The starting design is an 80-residue, four-helix minibinder that lies against a largely hydrophobic surface of its target, a crystalline entomocidal protoxin from Bacillales.

Target sequence: MGMLERLLYEDLLTWENTTREYEDANVLLKVPNENSPSTLHAFNINVNELYTKVIHDFARARRNKDAIQRLIKTVLEDYYKGSNEQARKAAGIQLARAFPAPENFPVQTVNLFDLEDAFNGIFYSLEATVKSLQAKADAKITSNSLLNIEKNLVC

Starting binder: SDSDSDSDSDLNRRLFEEMVEKNPDLVVIIYILALRLVLMLRRRGGNGRLTKKEIKLLRKYAKKASPEARATVERFIAAQ

Here is the predicted structure of the unmutated complex.
Amino acid sequence: MGMLERLLYEDLLTWENTTREYEDANVLLKVPNENSPSTLHAFNINVNELYTKVIHDFARARRNKDAIQRLIKTVLEDYYKGSNEQARKAAGIQLARAFPAPENFPVQTVNLFDLEDAFNGIFYSLEATVKSLQAKADAKITSNSLLNIEKNLVC
Amino acid sequence: SDSDSDSDSDLNRRLFEEMVEKNPDLVVIIYILALRLVLMLRRRGGNGRLTKKEIKLLRKYAKKASPEARATVERFIAAQ
Repeated sequence: MGMLERLLYEDLLTWENTTREYEDANVLLKVPNENSPSTLHAFNINVNELYTKVIHDFARARRNKDAIQRLIKTVLEDYYKGSNEQARKAAGIQLARAFPAPENFPVQTVNLFDLEDAFNGIFYSLEATVKSLQAKADAKITSNSLLNIEKNLVC
Repeated sequence: SDSDSDSDSDLNRRLFEEMVEKNPDLVVIIYILALRLVLMLRRRGGNGRLTKKEIKLLRKYAKKASPEARATVERFIAAQ
């Protein structure tokens, strides 16, 4: 029950809003055109502050992505066992794609791969934000190095 | 015929019924997650509540499941 049960507390709309908030905040963090020490310091602080928030949610999103993959694997393994392995494997995939829903449920079948896609989408959105923040941190490091070289050459 | 869906539908139904019997907690988890996806779509449209029929169906399947899964269903319903 444990790891799969944790997925039940994940509100996909809340996650969609959270990923958008991080994306919007990241867009506002622009690498400075002017390389003064105070400007670069302020930028570094802001990048680090956003990164600290995003990285915790990124780790949680990874756990959720892995948990839904394990759920799907469990469905497939329940049908994979026994003789006629190929036929049972095909039936398991069909069951995961069209998991029966009871009468009066809002859908006729549940596509477990659609659930996986929802959790994957959250993870990959946060991954893109993390990679963007890392690239901004790298650009700041390069600018600092060039500024130090310029100071040494002015003499 | 080989393209006739009767044999595939019958196999899927039998395998589903076997899963409900052998692993009812998994079925409950799947239905809660499916409802979360449906609720996300409804909330984009302005209405994000579970219907009375959906609550009744969750409780029906929860009766077949472990006490932990039943408690999880009730927490899910209460949070909506």

All structures here are computed, and every change in binding is a prediction rather than a measurement.

Helix 2 supplies most of the interface. Its I29, I30, L33 and L37 meet target leucines, including L8, L71 and L115, while its Y31, A34 and L35 face the target loop running from F99 to V110. Helices 1 and 3 also reach that loop, and helix 4 sits by target E5 and Y9.

Step 1 mutates the binder from K to A at position 52, a helix 3 site with no lasting target contact. Swapped into the running best, the change does not alter predicted binding. Alanine stays clear of the target too, so this side chain probably contributes little. The starting design remains the running best.

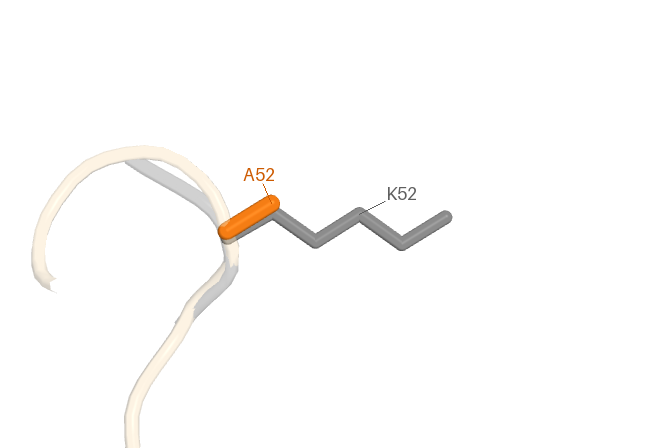
K to A at position 52, with the old side chain gray and the new one orange; target residues, blue in close-ups, are too distant to appear here. Dashes in these pictures mark polar contacts in a single prediction; some don't hold up in repeat predictions, and the text doesn't count them.

Step 2 is R to V at position 44 in helix 2, where arginine forms a salt bridge with target E16. The modeled complex suggests essentially no change in binding, and arginine stays. Valine makes no persistent contact, which implies that the bridge is worth little, as is common for charge pairs exposed to water.

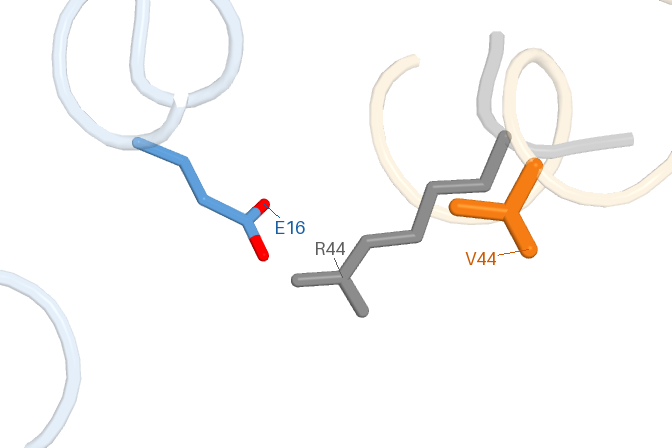
R to V at position 44, with target E16.

Step 3 is L to M at position 11 in helix 1, where leucine only grazes target A91. Predicted binding after the mutation: unchanged, tentatively. The flexible methionine finds no steady partner, apparently giving up little and adding nothing. It is not kept.

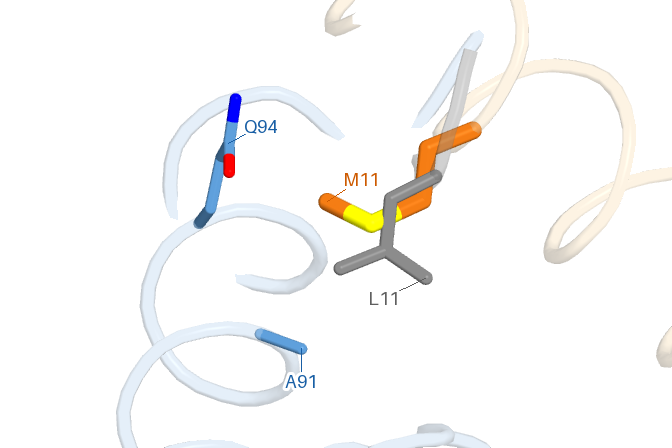
L to M at position 11, with target A91 and Q94.

Step 4 changes the same lightly engaged leucine, L to F at position 11. The binder is expected to show parity in affinity with the running best. The ring reaches target K81, but contacts lapse elsewhere, including binder M19 against target V75. The gain and losses may cancel, and leucine stays.

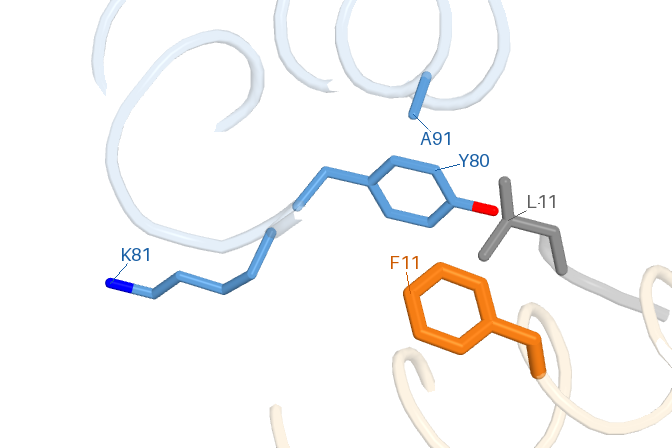
L to F at position 11, with target Y80, K81 and A91.

Step 5 is I to W at position 30, where the helix 2 isoleucine nestles among target L71, F99 and L112. Evaluated computationally, the mutation hurts binding severely and is dropped. The variant cannot be placed reliably, so its contacts are unknown. A plausible reading is that the bulky indole does not fit a pocket that isoleucine already fills.

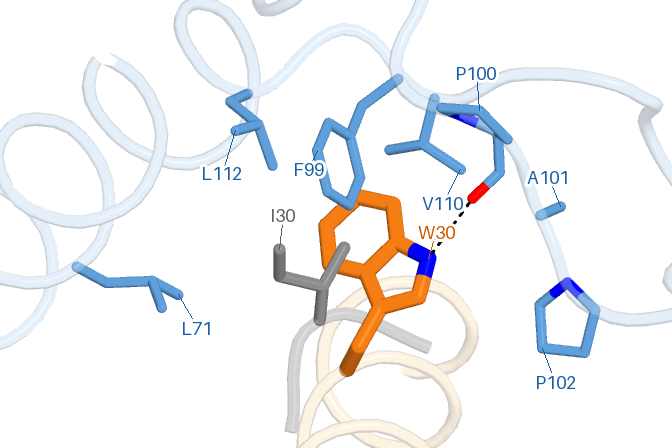
I to W at position 30, with target residues including L71, F99, V110 and L112.

Step 6 is R to H at position 36 in helix 2. Arginine hydrogen-bonds to the backbone of target L8 and lies against Y9 and E10. Predicted affinity stays about the same. The shorter histidine merely brushes target L8, E10, D11 and L12, suggesting that arginine's closer contacts bring little net benefit. The running best is unchanged.

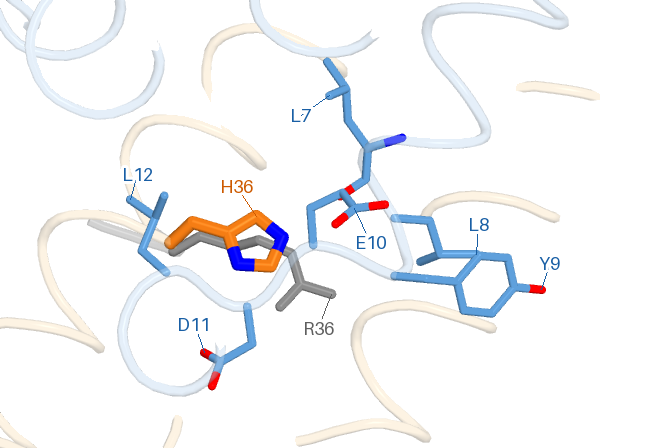
R to H at position 36, with target L7 through L12.

Step 7 is Y to F at position 31 in helix 2. Tyrosine rests against target F99, A101, P102 and F105 and hydrogen-bonds to the backbone of P100. In the running best, the swap leaves predicted binding level. Phenylalanine preserves the ring contacts without the hydrogen bond, so the hydroxyl looks dispensable. The mutation is not adopted.

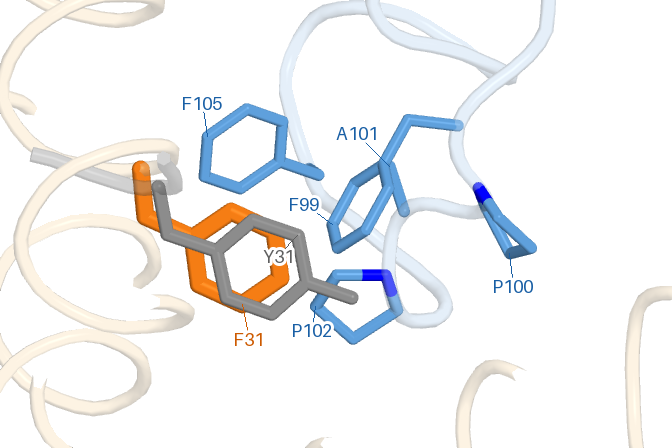
Y to F at position 31, with target F99, P100, A101, P102 and F105.

Step 8 is I to M at position 30, in the pocket lined by target L71, F99 and L112. The modeled complex suggests looser binding, and isoleucine stays. Methionine reaches the same partners, while binder M19 loses target V75. Taken with the tryptophan result, this suggests that hydrophobicity alone is insufficient and that the pocket prefers a compact, branched shape.

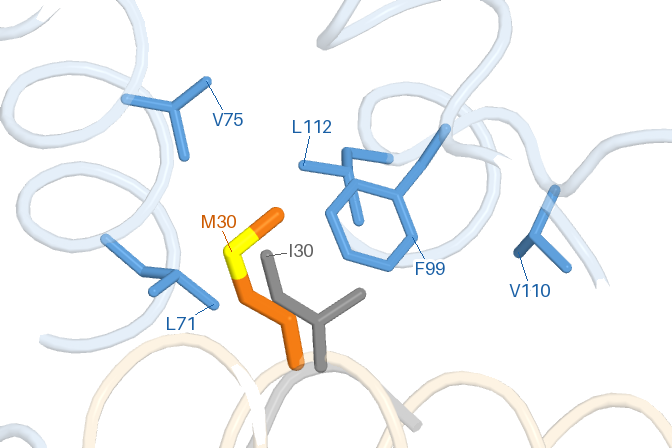
I to M at position 30, with target L71, V75, F99, V110 and L112.

Step 9 is A to V at position 69 in helix 4, where alanine has only a glancing contact with target M1. Predicted binding after the mutation: improved. Valine lies against target E5, as the neighboring binder E68 now does, although binder R75 loses its salt bridge to E5 and binder L33 loses target L8. The added methyl groups probably let helix 4 meet the target's first helix more fully. V69 joins the running best.

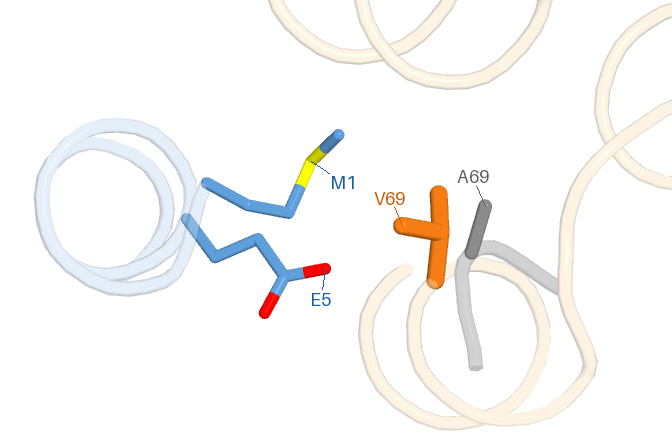
A to V at position 69, with target M1 and E5.

Step 10 is Y to L at position 31, replacing the ring that touches target F99, A101, P102 and F105 and the hydroxyl bonded to the P100 backbone. The binder is predicted to gain affinity over the running best, and L31 is carried forward. Leucine keeps only P102 and F105, but binder N12 now meets target P100 and hydrogen-bonds to the backbones of A101 and Q108. Since phenylalanine makes no difference here, the likely cause is removal of the ring, which may let the target loop settle against helix 1.

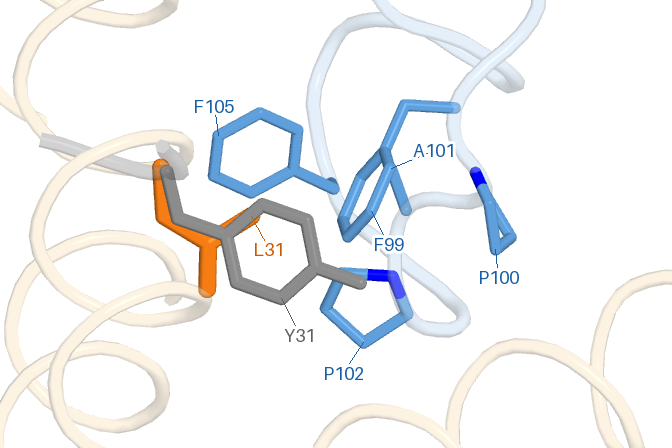
Y to L at position 31, with target F99 through P102 and F105.

Step 11 is T to A at position 72 in helix 4, where threonine now leans on target L8 without its original hydrogen bond to E5. In the computed evaluation, the mutation helps binding. Alanine touches both L8 and Y9 of the target, and binder V69 also reaches L8. A small nonpolar side chain plausibly lets the helices approach without burying a hydroxyl. The running best now carries V69, L31 and A72.

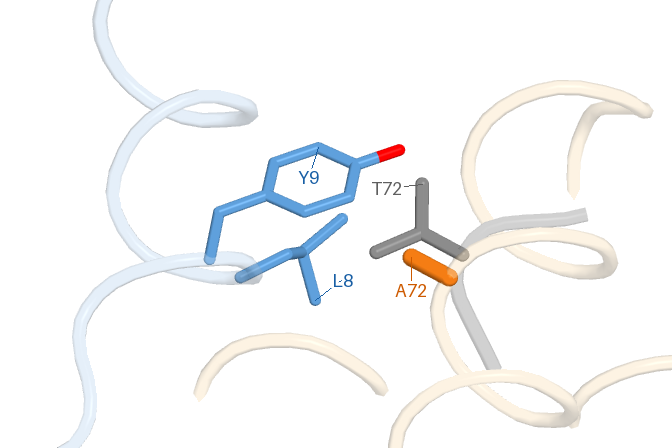
T to A at position 72, with target L8 and Y9.

Step 12 is L to F at position 39, a helix 2 site that makes no regular contact with the target. Predicted affinity goes down, so leucine stays. Phenylalanine finds no partner either, and adjacent binder V38 loses target P106. The ring may disturb the binder's own packing, though the contacts do not establish a cause.

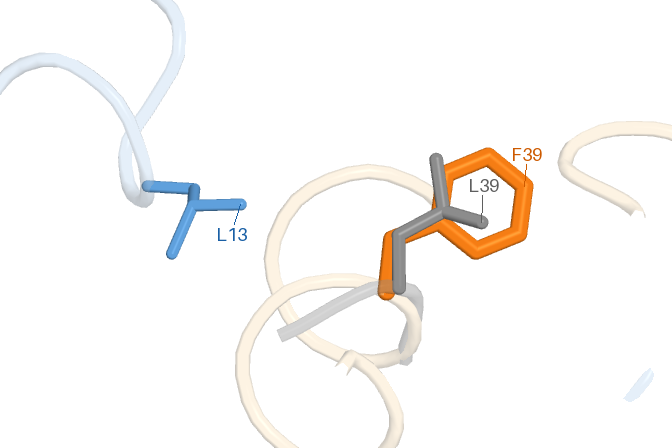
L to F at position 39, with target L13.

Step 13 is Y to V at position 61 in helix 3, where tyrosine rests on target P102. Introduced into the running best, the change has no clear effect on predicted binding. Valine falls short of the target, while binder L31 picks up target A101. The tyrosine contact seems peripheral or easily compensated, and the mutation is not kept.

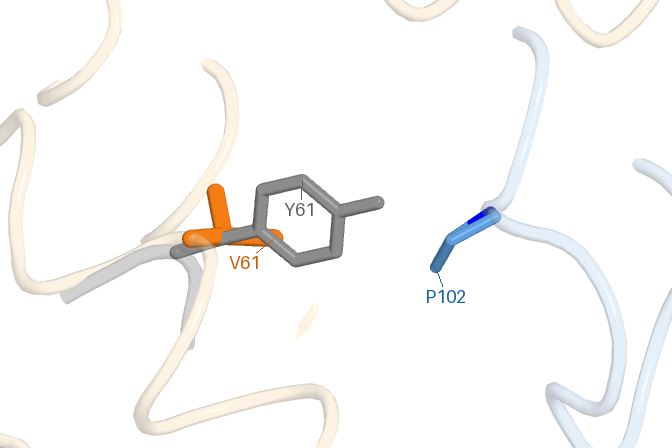
Y to V at position 61, with target P102.

Step 14 is L to F at position 33, in the middle of helix 2, where leucine fits against target L7, L115 and F119. The modeled complex points to weaker binding than in the running best. Phenylalanine retains only L115, probably because a flat, rigid ring cannot follow the recess that leucine occupies. Leucine stays.

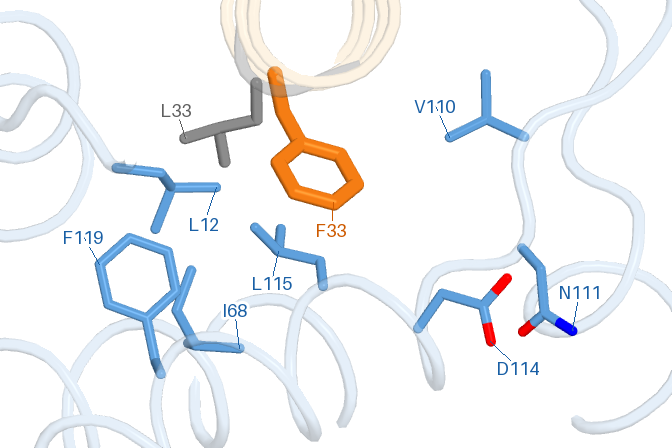
L to F at position 33, with target residues including L12, I68, L115 and F119.

Step 15 is R to N at position 13 in helix 1, where arginine just skims target E103. Predicted binding after the mutation: unchanged, tentatively. Asparagine skims E103 as well, so the positive charge apparently earns little from that nearby acid. Arginine is retained.

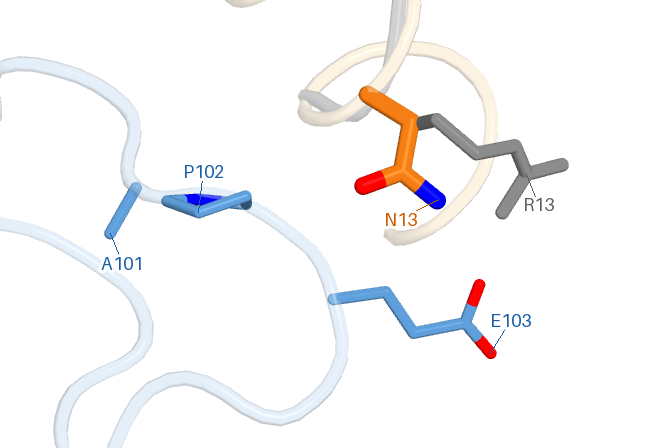
R to N at position 13, with target A101, P102 and E103.

Step 16 is L to Y at position 31, restoring the original residue with A72 now present. The leucine it replaces touches target P102 and F105. The binder is expected to lose affinity relative to the running best, so L31 stays. Tyrosine recovers its old contacts and hydrogen bond, but binder N12 and L15 both lose target P100, and N12 loses its bond to the target A101 backbone. This supports the idea that a ring here competes with helix 1 for the loop.

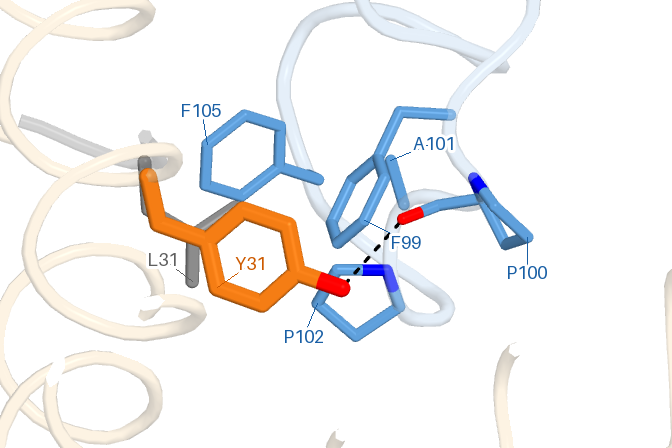
L to Y at position 31, with target F99, P100, A101, P102 and F105.

Step 17 is M to R at position 40 in helix 2, where methionine lies across target L12 and L13. Predicted affinity stays about the same. Arginine exchanges that packing for a salt bridge with target E16, and binder L15 loses target L95. The trade appears roughly even, and methionine stays.

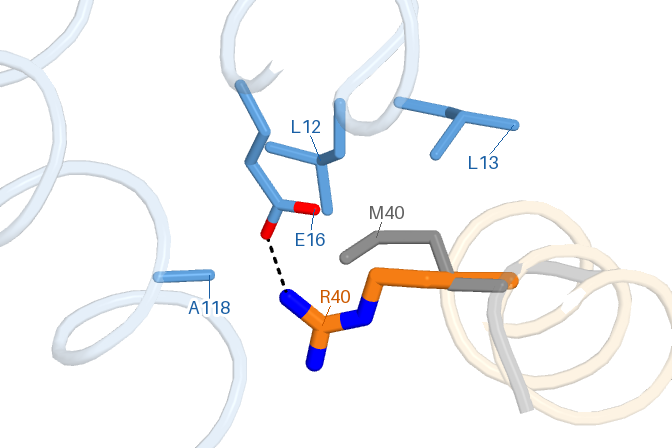
M to R at position 40, with target L12, L13, E16 and A118.

The best design overall comes from step 11 and combines A to V at position 69, Y to L at position 31 and T to A at position 72. Its predicted binding is far better than that of the start, and its interface is modeled with confidence.

Final binder: SDSDSDSDSDLNRRLFEEMVEKNPDLVVIILILALRLVLMLRRRGGNGRLTKKEIKLLRKYAKKASPEVRAAVERFIAAQ

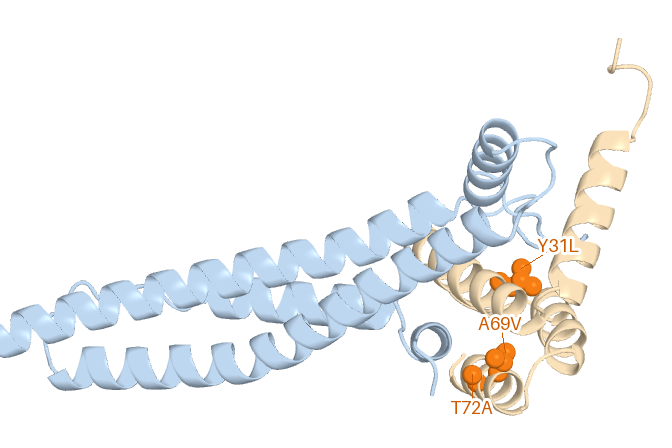
The whole final complex, with the target pale blue, the binder pale orange and the mutated side chains L31, V69 and A72 as orange spheres.

Against this target, the predictions favor a central helix with branched aliphatic side chains: isoleucine at binder position 30 for the target's L71, F99 and L112 pocket, and leucine at 33 for its L7, L115 and F119. At position 31 they favor leucine over tyrosine, apparently because it covers target P102 and F105 while letting binder N12 bond to the loop backbone. On helix 4, they favor small nonpolar residues facing target L8 and Y9, with valine at 69 and alanine at 72.

The predictions argue against tryptophan at binder position 30 above all, and also against methionine there and phenylalanine at 33 or 39. They are largely indifferent to the mutations tried at 11, 13, 36, 40, 44, 52 and 61, including those that make or remove a salt bridge to target E16. Close fit on the hydrophobic surface appears to count for more than added bulk or charge pairing at its edge.